# Side-chain swaps in a nanobody against an eL8/eL30/eS12/Gadd45 domain protein

A proline set in a β-strand, with loops and helices around it, is the most distinctive residue of this site. The target is a ribosomal protein eL8/eL30/eS12/Gadd45 domain-containing protein from Eubacteriales, possibly just one domain of it, and the binder is a nanobody. Every structure described here, like every gain, loss or lack of change, is computed rather than measured.

Target sequence: MNEKERLLSFLGIARRAQKLSMGADAAQEAMQKGKTKLLLLASDLSERSERSARAAAQAASTPVLPAGVTMDEIAFSVGKRTGILAVNDSGFAGKLRAMLEEAAPAGMTEEVDSIDD

Starting nanobody: QVQLQESGGGLVQAGGSLRLSCAASGRTSMLYIMGWFRQAPGKEREFVAAIRWGGSSTKYVDSVKGRFTISRDNSKNTVYLEMNSLKPEDTAVYYCGATRSGLSIATDPEKYDYWGQGTQVTVSS

Modelled complex:
Amino acid sequence: MNEKERLLSFLGIARRAQKLSMGADAAQEAMQKGKTKLLLLASDLSERSERSARAAAQAASTPVLPAGVTMDEIAFSVGKRTGILAVNDSGFAGKLRAMLEEAAPAGMTEEVDSIDD
Amino acid sequence: QVQLQESGGGLVQAGGSLRLSCAASGRTSMLYIMGWFRQAPGKEREFVAAIRWGGSSTKYVDSVKGRFTISRDNSKNTVYLEMNSLKPEDTAVYYCGATRSGLSIATDPEKYDYWGQGTQVTVSS
């Protein structure tokens, strides 16, 4: 299973665990209530929607990451075509952050490993 | 909507060094991977090296490992390729590529969304 398939499968698990708010309105509501630990943005999200979502996340002090997958790929995994996913659980957010931000320890003198699978 | 500008190419003798730069401008907030490809006359564009934007993970083609180093400066939206111990077979047009998608560093040029115009590197024997 490649990295994209692993991420999308994990998003499906998070949805079934009821830890995702999907879409701009649901994500904004979850962020305003302080529930959201990570906001994910689809790779093909419009510039206007990206700007609005980042402003809402800044207001809520919610970290934002590009997800590296399209809205159609997200739809296949979570059952809704959306460019905006609010992750409302610290455990799921932590794992998603690790998948999206390769965890190279600071201060290493060697090349960092790549994540290929 | 994203523009890539390469610089630093030129003519160098075998064993020499060059440093390529690729500056990104425009809507850079969604860029995920930036890297270098090269194309010699009559050959297909081949992967050289790439770096993930969200971390420090890198990937190199085997023929350049230990000689080339890719790095980035996030404050300038710029990626560098330091090329040492250059060989005549490194002669090519070097292209900077970037993509908004893909979690693993892709070596297939079709996975990259944006391209620079290229900079010539010529290594004389």

Numbering runs sequentially along each chain rather than following an antibody scheme. Each variant is made from, and compared with, the best design so far, called the template. All swaps are in the binder.

## R100Q

Binder Arg100, in CDR3, hydrogen-bonds to the backbone of target Ser43. Swapping it for glutamine is predicted to be neutral, and the template stands. Gln100 makes the same bond, suggesting that no positive charge is needed here. The pose shifts, rearranging and somewhat thinning the CDR2 contacts with target Glu102.

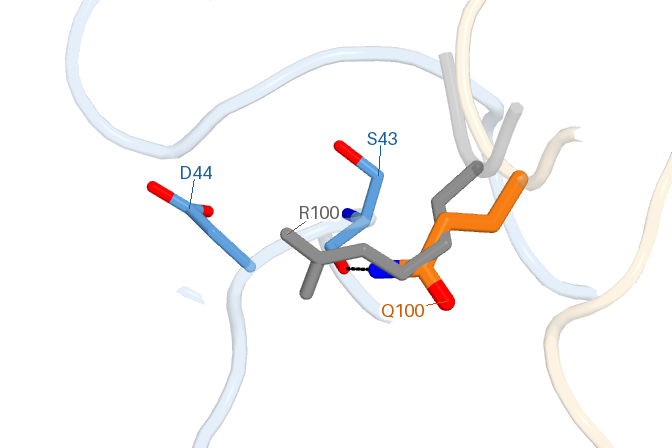
R100Q beside target Ser43 and Asp44, with the old side chain gray, the new one orange and target residues blue. In every panel, a dashed line is a polar contact in that particular model; the text follows the consensus of the predictions, so the two can differ.

## S29P

In CDR1, Ser29 donates a hydrogen bond to target Glu50. Proline at this position is predicted to be severely damaging and is not kept. The variant cannot be placed on the target with confidence. Proline removes both the hydroxyl and the backbone NH while constraining the loop, and any of these could be responsible.

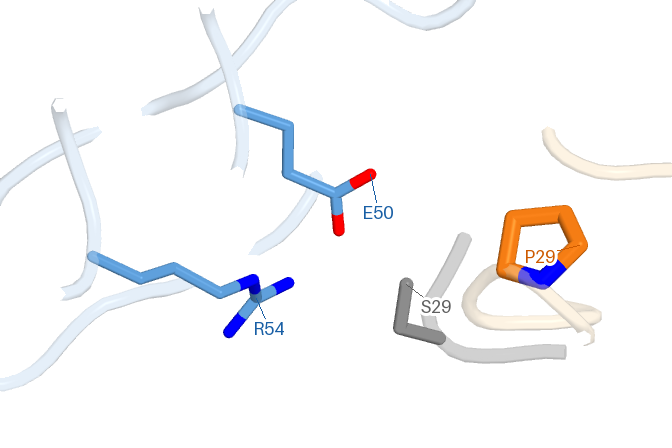
S29P laid onto the template's pose, with target Glu50 and Arg54.

## M30G

Binder Met30 lies against target Leu41, Ser43, Glu50 and Pro66. Removing its side chain is predicted to diminish binding, so methionine stays. Gly30 only grazes Pro66, and the pose moves. Binder Ser29 trades its bond to Glu50 for one to target Arg54, and binder Arg27 loses its bond to the Ser46 backbone. The methionine probably fills space that glycine leaves empty.

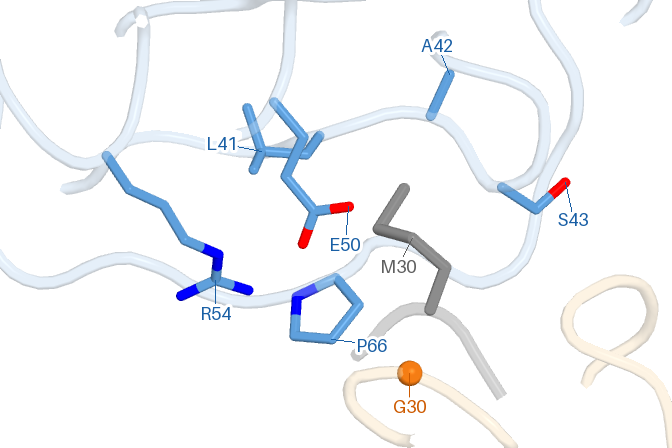
M30G among target Leu41, Ser43, Glu50 and Pro66.

## D108P

Asp108, in CDR3, has no steady contact with the target. The swap to proline is predicted to be advantageous, and this variant becomes the template. Pro108 makes no steady contact either, but the pose shifts. Binder Tyr32 now rests on target Leu100, and the backbones of binder Ser29 and Ser104 bond to target Arg54 and Glu3 respectively, while a bond to Glu102 is lost. The effect is presumably indirect, through a stiffer CDR3 or one less negative charge near an acidic site.

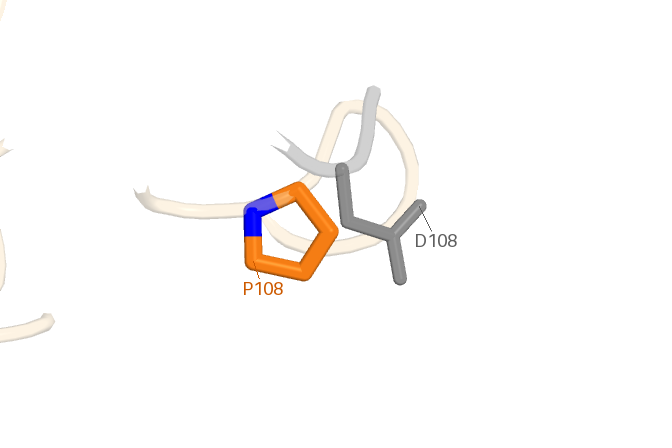
D108P, with the old binder laid onto the new pose and no target residue close enough to draw.

## G54R

Gly54, in the binder's CDR2, makes only glancing contact with target Glu101. Arginine here is predicted to boost binding and is carried forward. The pose adjusts, and the new side chain lies against target Pro66. Its length probably lets CDR2 cover strand surface that glycine cannot reach.

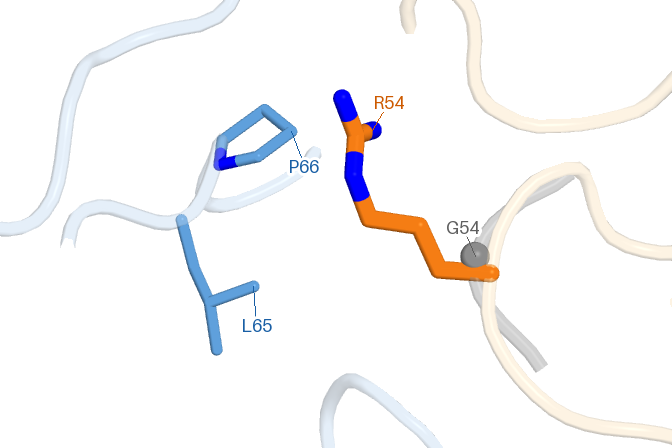
G54R near target Leu65 and Pro66, with the old binder laid onto the new pose.

## Y32M

Tyr32 of CDR1 sits against target Gly68 and Leu100. Replacing it with methionine is predicted to be strongly beneficial, and the template takes up the swap. Met32 keeps the Gly68 contact and exchanges Leu100 for Pro66, while binder Ser101 gains a hydrogen bond to target Ser43. A flexible nonpolar chain may follow the surface from Pro66 to Gly68 more closely than a rigid ring can.

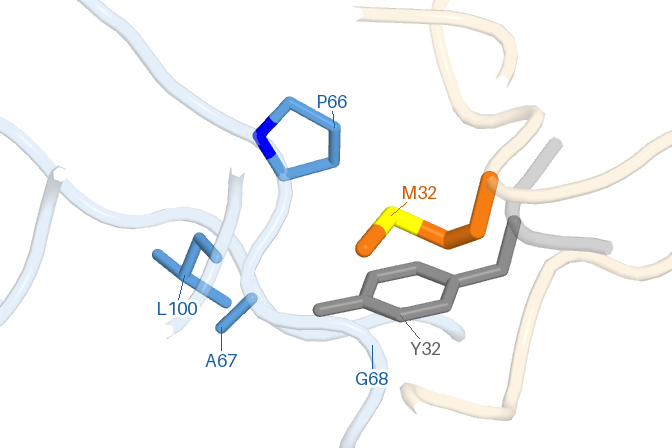
Y32M with target Pro66, Ala67, Gly68 and Leu100.

## I33A

The neighboring binder residue, Ile33, has no lasting contact with the target. Trimming it to alanine is predicted to be advantageous, giving a new template. Ala33 also stays clear of the target. Elsewhere, binder Leu103 picks up target Met99, and the bond between binder Ser101 and target Ser43 disappears. The smaller residue may give CDR3 room to settle, though the contacts do not establish this.

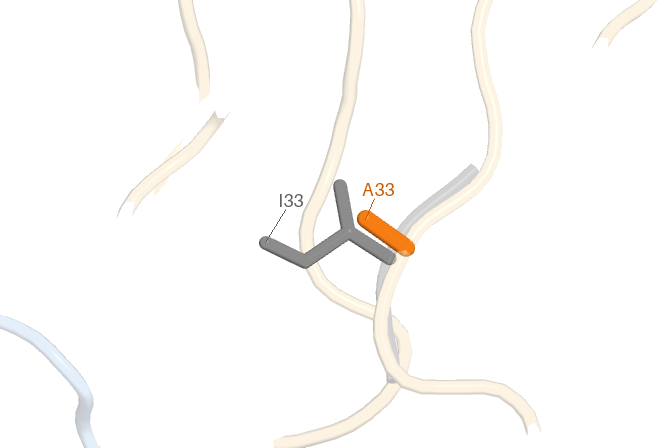
I33A, with no target residue near enough to be drawn.

## R54G

In the current template, binder Arg54 rests on target Pro66 and Glu101. A return to glycine is predicted to be deleterious, and arginine is retained. Gly54 has no steady target contact, which suggests that the long side chain still contributes after the CDR1 swaps.

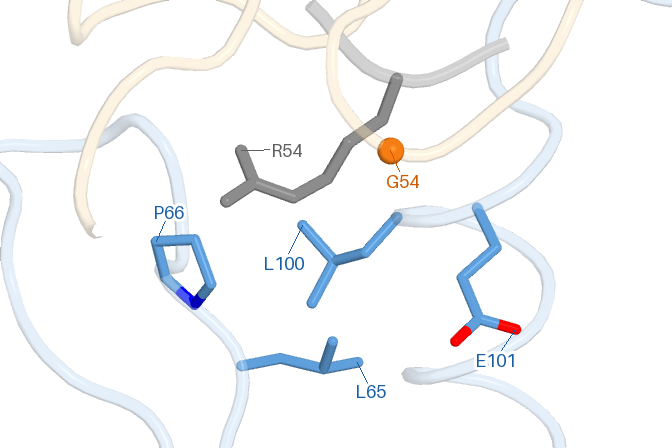
R54G facing target Leu65, Pro66, Leu100 and Glu101.

## R54K

This variant puts lysine in place of the same arginine, which spans target Pro66 and Glu101. The swap is predicted to diminish binding and is set aside. Lys54 only brushes target Leu65, Leu100 and Glu101. Positive charge alone seems insufficient, perhaps because lysine is shorter and lacks the flat guanidinium group.

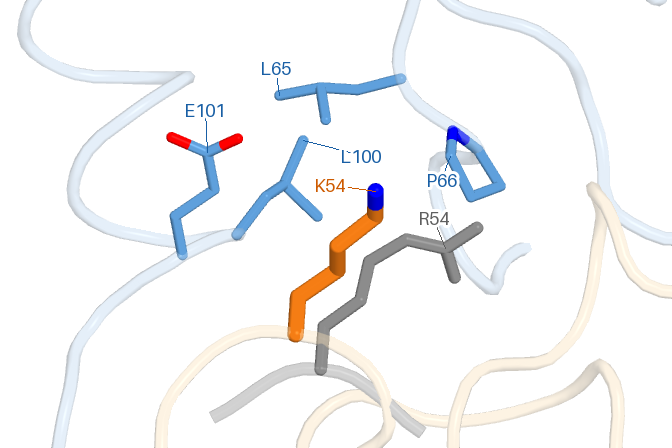
R54K alongside target Leu65, Pro66, Leu100 and Glu101.

## R54Y

Tyrosine now replaces binder Arg54 at its contact with target Pro66 and Glu101. The change is predicted to be damaging, leaving the template as it is. Tyr54 lies against both residues and also target Leu65, in a shifted pose, so lost contacts do not explain the result. Taken with glycine and lysine, this suggests that the position benefits from arginine's combination of reach, flat end group and charge.

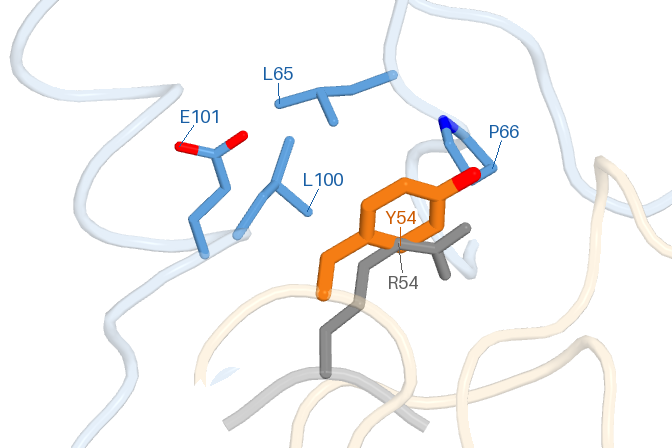
R54Y with target Leu65, Pro66, Leu100 and Glu101.

## R27Y

Arg27, in CDR1, hydrogen-bonds to the backbones of target Leu45 and Ser46, lies along Glu47 and forms a salt bridge with Glu50. For tyrosine, the prediction is sharply diminished binding, and the swap is dropped. Tyr27 touches both glutamates but makes neither the backbone bonds nor the salt bridge. This acidic corner appears to need a cation with several hydrogen-bond donors.

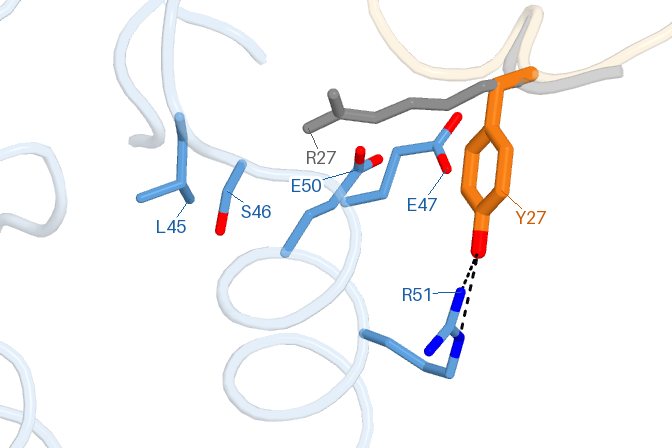
R27Y near target Leu45, Ser46, Glu47 and Glu50.

## M30Y

Here tyrosine replaces binder Met30, which contacts target Leu41, Ser43, Glu50 and Pro66. It is predicted to be highly deleterious, so Met30 remains. Despite its size, Tyr30 merely skims Pro66. Binder Arg100 also loses its bond to target Ser43, although binder Ser101 gains one. Since glycine and tyrosine both forfeit the packing, the space probably suits a slender, flexible side chain.

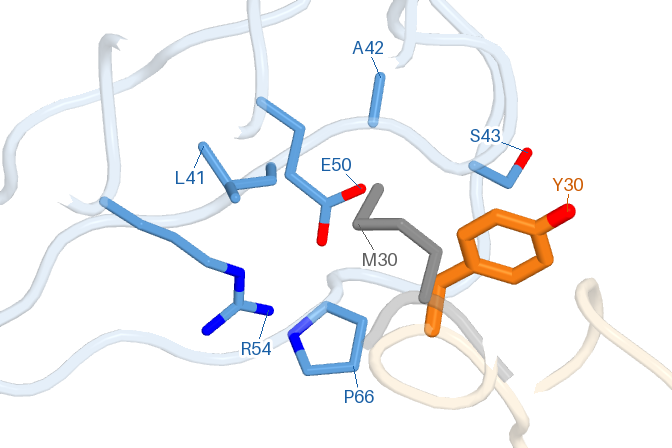
M30Y amid target Leu41, Ser43, Glu50 and Pro66.

## R100I

Binder Arg100 still bonds to the backbone of target Ser43 in this template. Isoleucine is predicted to be tolerated, with no real gain, and is not adopted. Ile100 loses the bond and lightly touches target Ser43 and Gly68. Binder Met30 lets go of Ser43, while binder Ser101 gains bonds to target Lys4 and the Gly68 backbone. Either the original bond contributes little or the new ones compensate.

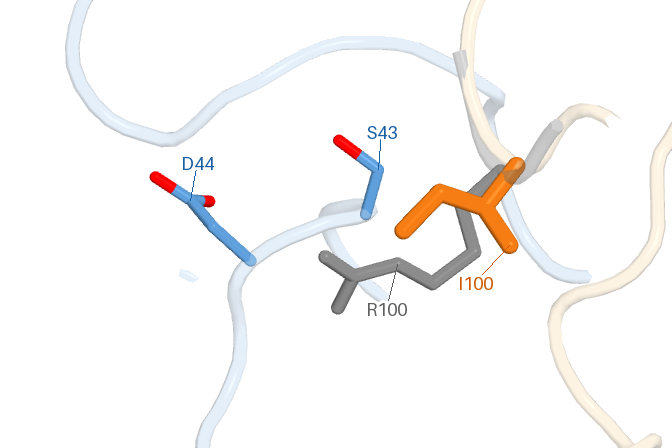
R100I beside target Ser43 and Asp44.

## L103F

Leu103 of CDR3 nestles against target Glu3, Leu7, Met99 and Leu100, all on helices. Phenylalanine is predicted to diminish binding, and leucine is kept. Phe103 touches the same residues, so the contacts alone do not account for the loss. The larger, flat ring may fit this mostly nonpolar patch less well.

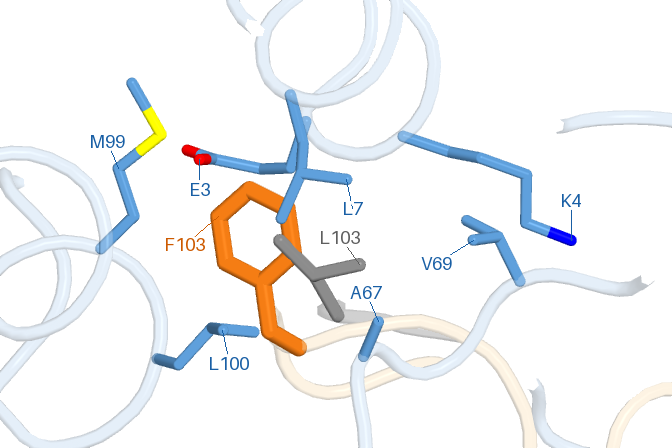
L103F among target Glu3, Leu7, Met99 and Leu100.

## S101V

Binder Ser101 has only light contact with target Ser43 and Gly68. A valine there is predicted to be neutral, and the template is unchanged. Val101 touches the same residues just as lightly, suggesting that the serine hydroxyl contributes little in this design.

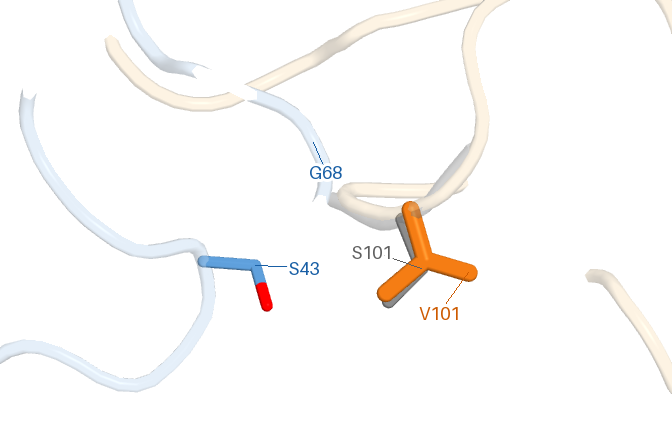
S101V next to target Ser43 and Gly68.

## The final design

The best design overall is Y32M/I33A/G54R/D108P. It is predicted to bind far better than the starting nanobody, and its interface is modelled with confidence.

Final sequence: QVQLQESGGGLVQAGGSLRLSCAASGRTSMLMAMGWFRQAPGKEREFVAAIRWRGSSTKYVDSVKGRFTISRDNSKNTVYLEMNSLKPEDTAVYYCGATRSGLSIATPPEKYDYWGQGTQVTVSS

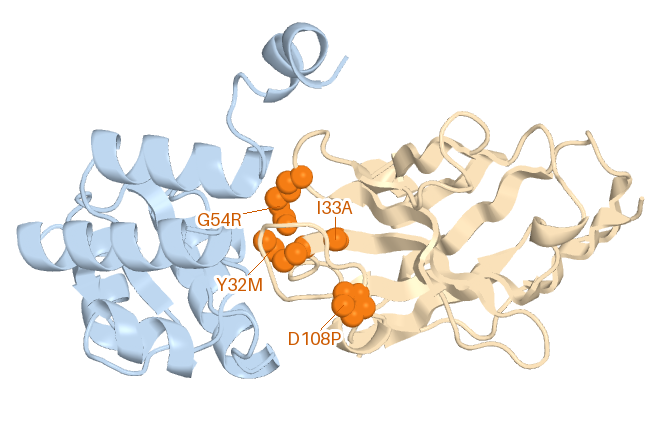
The whole final complex, with the target pale blue, the binder pale orange and the side chains that differ from the start as orange spheres.

## What this target wants from a binder

The predictions favor a binder that pairs a polar anchor with well-fitted nonpolar side chains. Binder Arg27 supplies the anchor, bonding to the target's Leu45–Ser46 backbone and to Glu50, which binder Ser29 also engages. Around target Pro66, methionine is favored at binder positions 30 and 32, and arginine at 54, where it also reaches target Glu101. Binder Leu103 suits the helical patch of target Glu3, Leu7, Met99 and Leu100. Binder Gly55 and Gly102 add backbone-to-backbone bonds with target Glu101 and Gly68, though neither is varied here.

Away from the contact surface, alanine at binder position 33 and proline at 108 are favored, probably for indirect reasons, while positions 100 and 101 tolerate the swaps tried. The predictions argue against proline at 29, glycine at 30 or 54, and lysine at 54. Aromatic rings fare worse than the preferred residue at 27, 30, 32, 54 and 103, so added bulk appears to be no substitute for matching shape and charge.